The starting design was a 72-residue minibinder modelled against a SufBD core domain-containing protein of the SUF iron-sulfur cluster assembly system.

Target: MKYPSTILKGDHAKGSCISIAIAIGKEIFQDAGARMIHLGKNTQSTILSKSISGYGGRVNYRGKVEIKPEAKYSKAKVECDTMILDQYSKSDTVPSNIVSNNTSSIEHEAVVSKISEKQIYYLQSRGLTEDQAKEIIILGFIEPFAKEIPLEYAVELNNLIKMELEGNIG

Starting design: EVVVVVDGVEVEDDDEDAEIEEEEEEEDEDDKIKKRIRVMKRGGKLYVMQITIQKKKKGSLLIQVNISEAKQ

Here is the predicted structure of the unmutated complex.
Amino acid sequence: MKYPSTILKGDHAKGSCISIAIAIGKEIFQDAGARMIHLGKNTQSTILSKSISGYGGRVNYRGKVEIKPEAKYSKAKVECDTMILDQYSKSDTVPSNIVSNNTSSIEHEAVVSKISEKQIYYLQSRGLTEDQAKEIIILGFIEPFAKEIPLEYAVELNNLIKMELEGNIG
Amino acid sequence: EVVVVVDGVEVEDDDEDAEIEEEEEEEDEDDKIKKRIRVMKRGGKLYVMQITIQKKKKGSLLIQVNISEAKQ
Repeated sequence: MKYPSTILKGDHAKGSCISIAIAIGKEIFQDAGARMIHLGKNTQSTILSKSISGYGGRVNYRGKVEIKPEAKYSKAKVECDTMILDQYSKSDTVPSNIVSNNTSSIEHEAVVSKISEKQIYYLQSRGLTEDQAKEIIILGFIEPFAKEIPLEYAVELNNLIKMELEGNIG
Repeated sequence: EVVVVVDGVEVEDDDEDAEIEEEEEEEDEDDKIKKRIRVMKRGGKLYVMQITIQKKKKGSLLIQVNISEAKQ
């Protein structure tokens, strides 16, 4: 498994990881994650994750934060937001939070949303194919992340996802 | 000091501004896999973006994106 790891060695170091995982199709099983390691004092980290599973796909997300004994007064936040497009799809989060001193803390929040088949059917009644309907929903789910990253990366990300989703239409 | 490790590659925040991009593509009869990693160092900040896309002929799709930011 090849997860990005961010190691905060210096005092006051800060790090963040934004993860997007999309698994479409019943043969797709995605194991994703990120790891934060706090070594310096007064360090901060944030993991923000959005996962989407549909058409039988499955996503597991493994967020790991480890705050070492020497990393006093450190804080981390892990926020996992998942969307499940149908009843045949699954998404799980697997946290691992290790705090090895009493001046530090880790905050974890996980939210799971299911989109109803009625919402997809409604979009289809408006003239969209099933794939077009799901594309709109997927792009809307990840759009807020585009605002939190540098513009150059946001443009590249949006173009890439749009092109790959359109490749599935047709 | 901060270090980001992706795919066994270590990227450190040093004083050197830099931009590195690598792209890898694999394709067989049923699958196409494209991977891209982009590293940018600027003004003491480190940005690492990792993208993996896997498409199968039946329309199955995997997209994985990780964007790491770190600074001292």

The binder's first strand paired with the target's strand around Ser5 and Ile7, and its sixth ran along target Lys14 to Ile24. Side chains from its fourth and fifth strands met the helical stretch from target Glu152 to Glu164. All structures here, and all gains, losses and neutral outcomes, are computed estimates rather than measurements. Each design was compared with the best so far, the incumbent.

## Design 1: L61G/Q64Y

Binder Leu61 rested against target Leu165, while Gln64 grazed target Ile20, Gln30 and Ala32. Predicted binding was unchanged. Gly61 kept the backbone hydrogen bond to target Ile24, and Tyr64 lay across target Ala21, Gln30 and Ala32, possibly offsetting the lost leucine.

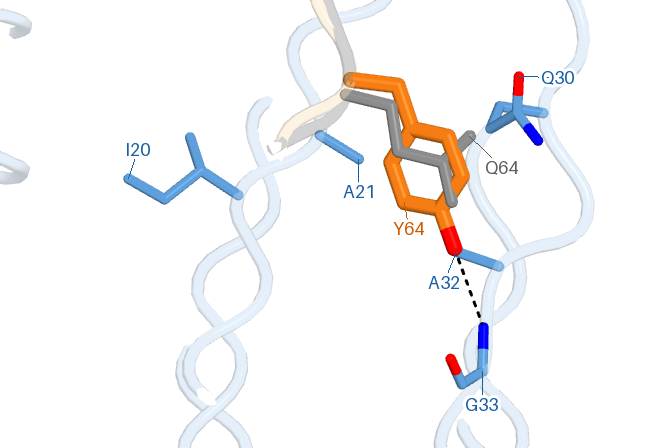
Q64Y near target Ala21, Gln30 and Ala32, with the old side chain gray, the new one orange and target residues blue. Only one of the repeated predictions is pictured each time, with dashes for its possible hydrogen bonds; only those that persist from model to model count as bonds in the text.

## Design 2: E69A/K71H

Binder Glu69 and Lys71 paired through their backbones with target Ser16 and Lys14. The mutations made no appreciable difference to predicted binding. Both pairings survived, suggesting that the main chain mattered most here.

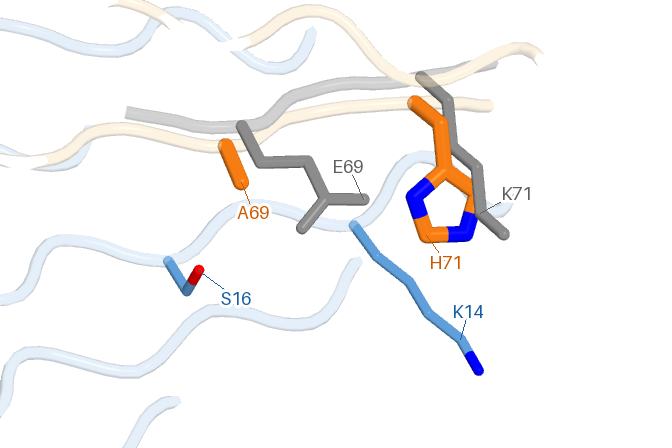
E69A/K71H with target Lys14 and Ser16.

## Design 3: E1Y/L61I

Binder Glu1 formed a salt bridge with target Lys9, and Leu61 touched target Leu165. Predicted binding was reduced. Tyr1 replaced the salt bridge with a hydrogen bond, while Ile61 met target Ile24 and Glu164 instead. These contacts did not clearly explain the loss.

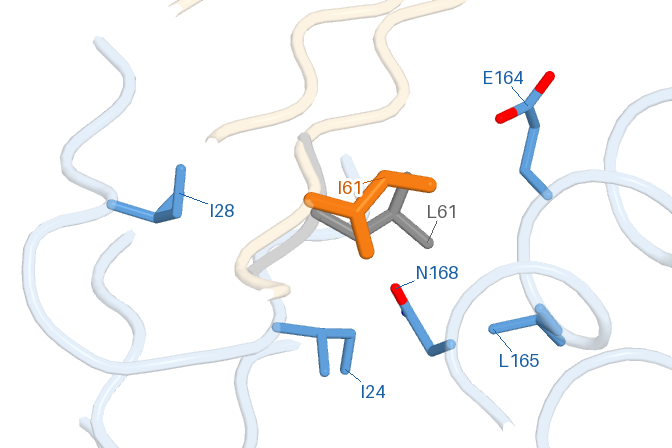
L61I with target Ile24, Glu164 and Leu165.

## Design 4: E1N/L61Q

The same binder residues changed, again starting from contacts with target Lys9 and Leu165. The predicted effect was neutral. Asn1 lost the salt bridge, and Gln61 hydrogen-bonded to target Asn168. Apparently neither original side chain was indispensable.

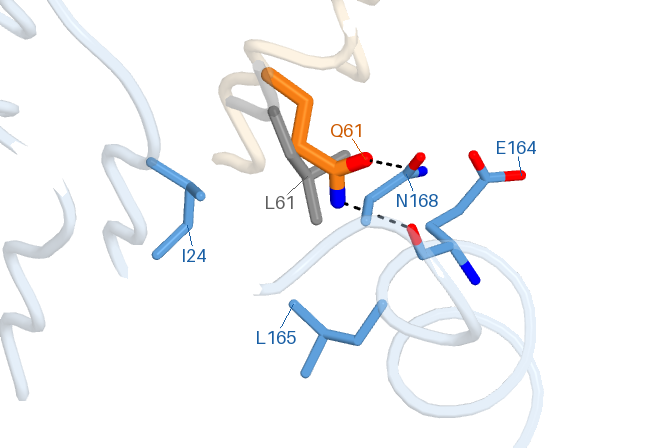
L61Q with target Ile24, Leu165 and Asn168.

## Design 5: I53L/L61I

Binder Ile53 lay against target Leu160 and Glu164, near Leu61's contact with Leu165. Predicted affinity held steady. Leu53 retained only Glu164, and Ile61 only its backbone bond. Tolerance of L61I here cast suspicion on E1Y in design 3, without isolating it.

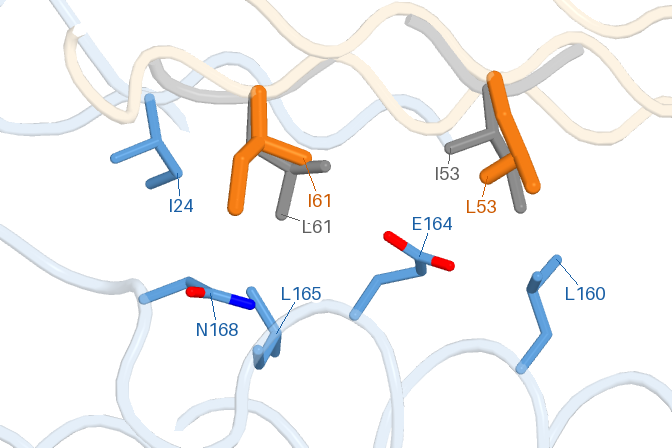
I53L/L61I with target Leu160, Glu164 and Leu165.

## Design 6: E1G/Q64L

Binder Glu1 held its salt bridge to target Lys9, and Gln64 only brushed the target's strands. This pair was expected to enhance affinity and became the incumbent. Gly1 kept the backbone bonds to target Lys9 and Gly10, while Leu64 settled on target Ala21. Covering that small nonpolar residue with leucine may have helped, though neither mutation was tested alone.

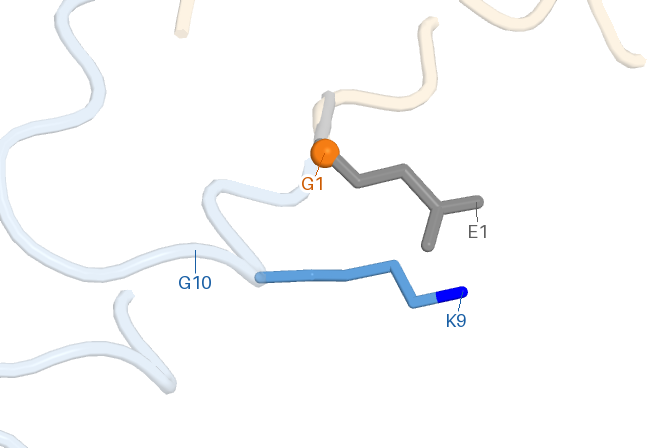
E1G with target Lys9 and Gly10.

## Design 7: L61K/S68L

In the new incumbent, binder Leu61 touched target Glu164, and Ser68 made only slight contact around target Pro4 and Cys17. The result was a predicted gain, and both mutations were carried forward. Lys61 lay along target Ile24 and hydrogen-bonded to the backbone of Glu164 and Asn168, while Leu68 covered target Pro4 and Cys17. Lysine's amine suits exposed carbonyls near a helix end, and leucine suits a nonpolar patch, so either could have contributed.

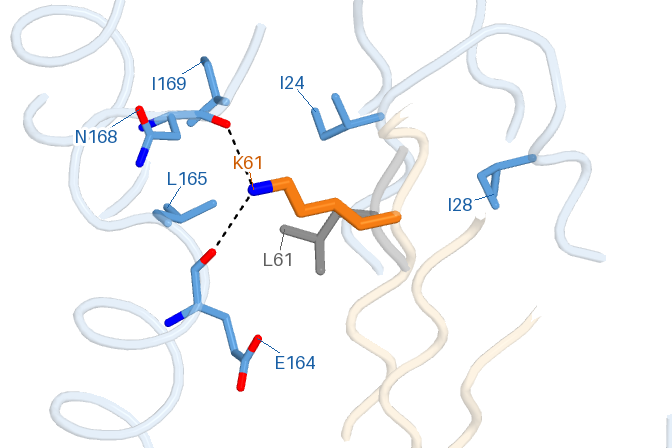
L61K with target Ile24, Glu164 and Asn168.

## Design 8: V5N/S60H

Binder Val5 paired with target Ser5, and Ser60 sat against target Gly25, Glu27 and Ile28, hydrogen-bonding to Glu27. No change in affinity was predicted. Asn5 preserved the pairing, and His60 kept the same neighbours without the hydrogen bond, which therefore seemed expendable.

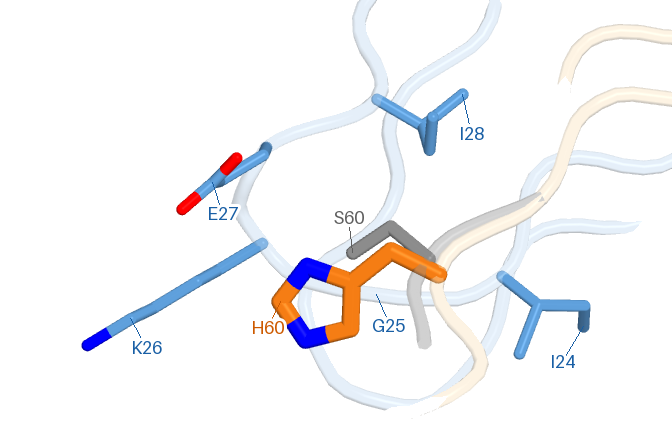
S60H with target Gly25, Glu27 and Ile28.

## Design 9: R38T/L68F

Binder Arg38 formed salt bridges with target Glu152 and Glu156, and Leu68 covered target Pro4 and Cys17. These mutations were expected to hurt. Thr38 touched target Tyr153 but could not pair with the acids. Phe68 kept leucine's partners, although binder Asn66 lost Pro4. Lost charge pairing and added bulk were both plausible causes.

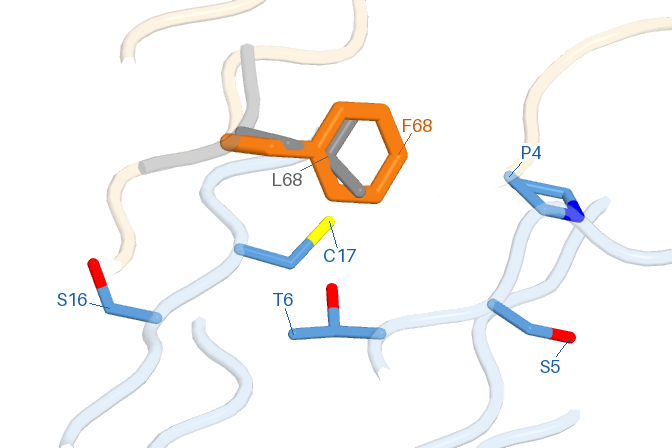
L68F with target Pro4 and Cys17.

## Design 10: Y47H/K71Q

Binder Tyr47 rested on target Pro150 and Tyr153, and Lys71 paired with target Lys14. Predicted binding stayed level. His47 kept only Tyr153, and Gln71 retained the backbone bond, suggesting that a smaller ring sufficed at 47.

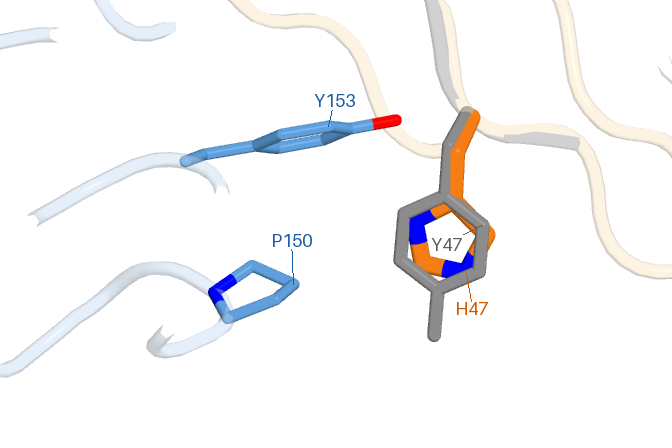
Y47H with target Pro150 and Tyr153.

## Design 11: V4Y/A70V

Binder Val4 skimmed target Ser5 and Thr6, and Ala70 skimmed target Thr6, Lys14 and Gly15. A predicted loss followed. Val70 remained peripheral, while Tyr4 reached target Pro4 and binder Leu68 shifted from Pro4 and Cys17 to Thr6. The large ring may have displaced the leucine.

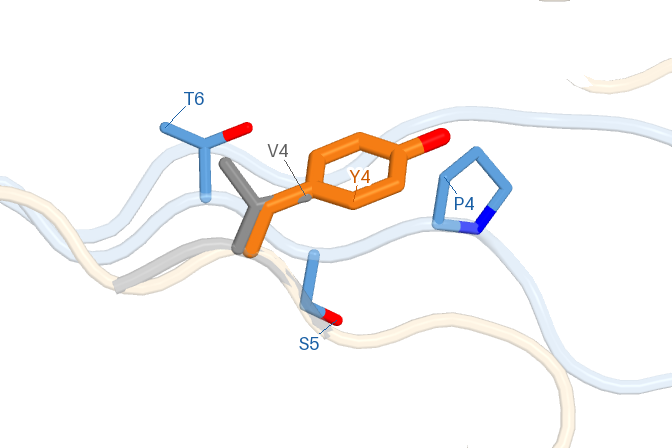
V4Y with target Pro4, Ser5 and Thr6.

## Design 12: V5H/Q72N

Binder Val5 paired with target Ser5, while Gln72 touched target Gly10 and hydrogen-bonded to the Asp11 backbone. Predicted binding was unaffected. His5 kept the pairing, and Asn72 bonded to the Gly10 backbone instead, so a shorter amide apparently served equally well.

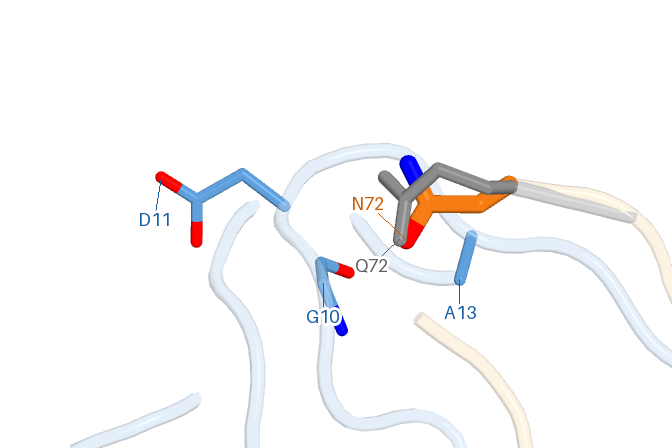
Q72N with target Gly10 and Asp11.

## Design 13: V6I/L68F

Binder Val6 and Leu68 both contacted target Pro4, with Leu68 also reaching Cys17. The combination was expected to reduce affinity. Phe68 kept both partners, but Ile6 hardly reached Pro4, and binder Asn66 again lost it. Two predicted losses involving Phe68 suggested crowding, although it was never tested alone.

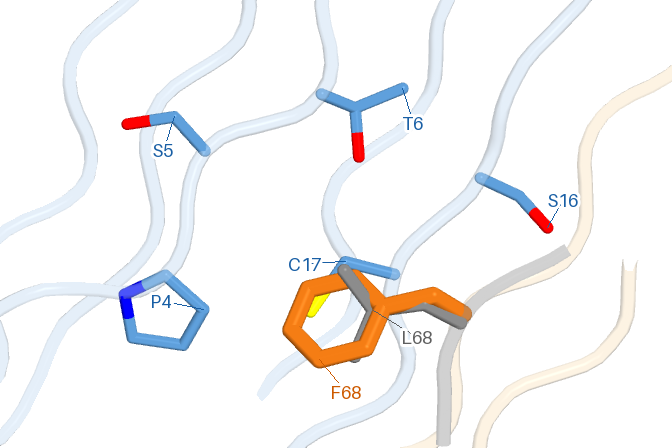
L68F with target Pro4, Thr6 and Cys17.

## Design 14: L64M/Q72L

Binder Leu64 sat on target Ala21, and Gln72 engaged target Gly10 and Asp11. Predicted binding weakened. Met64 made only glancing contacts, and Leu72, whose side chain cannot hydrogen-bond, just brushed target His12 and Ala13. Loosening at either site could have been responsible.

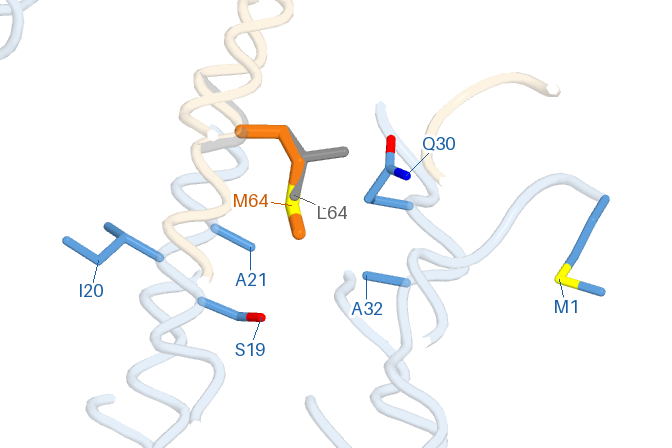
L64M with target Ile20, Ala21 and Ala32.

## Design 15: R36S/L62A

Binder Arg36 formed a salt bridge with target Glu156, and Leu62 touched target Ala23, Ile28 and Gln30. The design was expected to neither help nor hurt. Ser36 had no stable partner, and Ala62 lost Ala23. Binder Arg38, which also reached Glu156 in the incumbent, may have made Arg36 redundant.

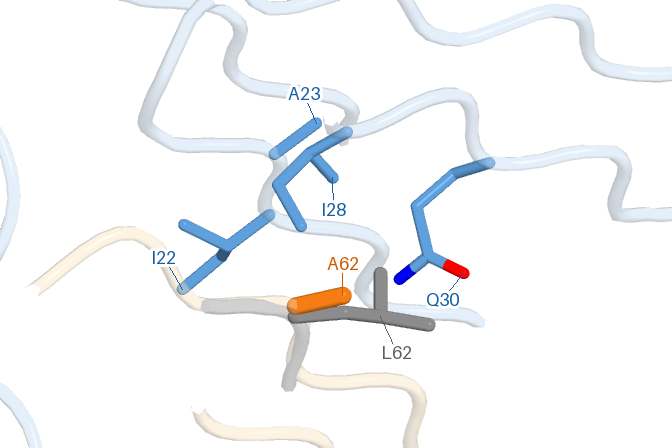
L62A with target Ala23, Ile28 and Gln30.

## Design 16: V4E/K61L

Binder Val4 lightly touched target Ser5 and Thr6, while Lys61 linked target Ile24 with the Glu164 and Asn168 backbone. Predicted affinity fell. Glu4 hydrogen-bonded to Thr6, but Leu61 kept only the backbone bond to Ile24. This was consistent with a useful role for lysine, though V4E could also have contributed.

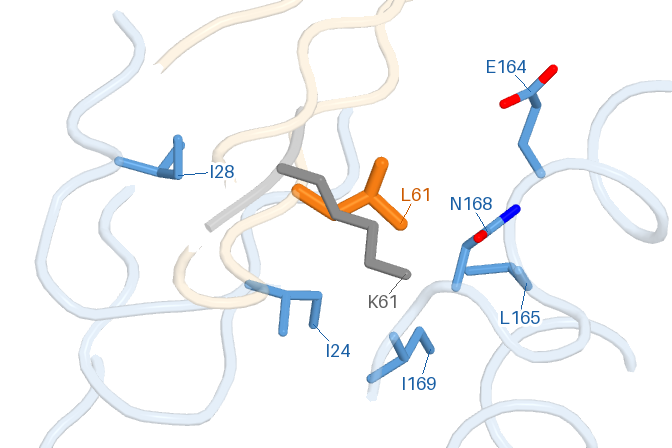
K61L with target Ile24, Glu164 and Asn168.

## The final design

Design 7 was the overall best, carrying E1G/L61K/Q64L/S68L. Its predicted binding was far better than the starting design's, and its interface was modelled with confidence.

Final design: GVVVVVDGVEVEDDDEDAEIEEEEEEEDEDDKIKKRIRVMKRGGKLYVMQITIQKKKKGSKLILVNILEAKQ

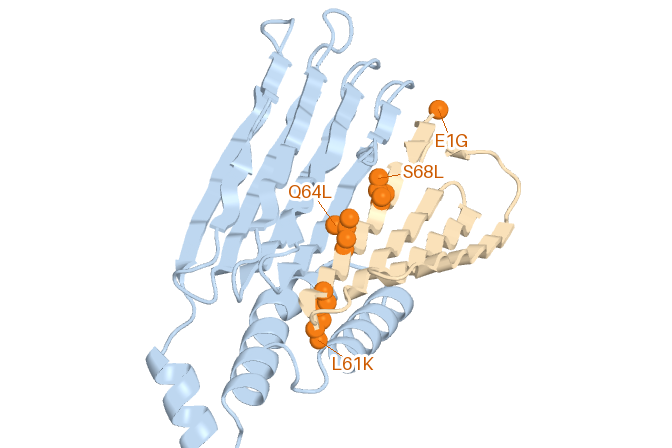
The final complex, with the target pale blue, the binder pale orange and side chains that differ from the start as orange spheres.

## What this target wants

The predictions favored a framework of backbone pairing through the binder's first and sixth strands. Binder positions 5, 69 and 71, which bonded through the main chain, tolerated different side chains, and position 1 did not need its salt bridge.

On that framework, they favored leucine at binder 64 over target Ala21, leucine at 68 over target Pro4 and Cys17, and lysine at 61 reaching the backbone of target Glu164 and Asn168. An amide at 72 suited the target's Gly10 loop. Against the helical stretch, the best design kept Arg38 by target Glu152 and Glu156, Lys55 by Glu164, a ring at 47 by Tyr153, and aliphatic residues at 51, 53 and 65 by Leu160 and Leu157.

The predictions argued against extra bulk near target Pro4, such as binder Tyr4 or Phe68, and against giving up Arg38, Lys61 or the polar side chain at 72. Because every mutation came paired with another, these preferences for individual positions remain inferences.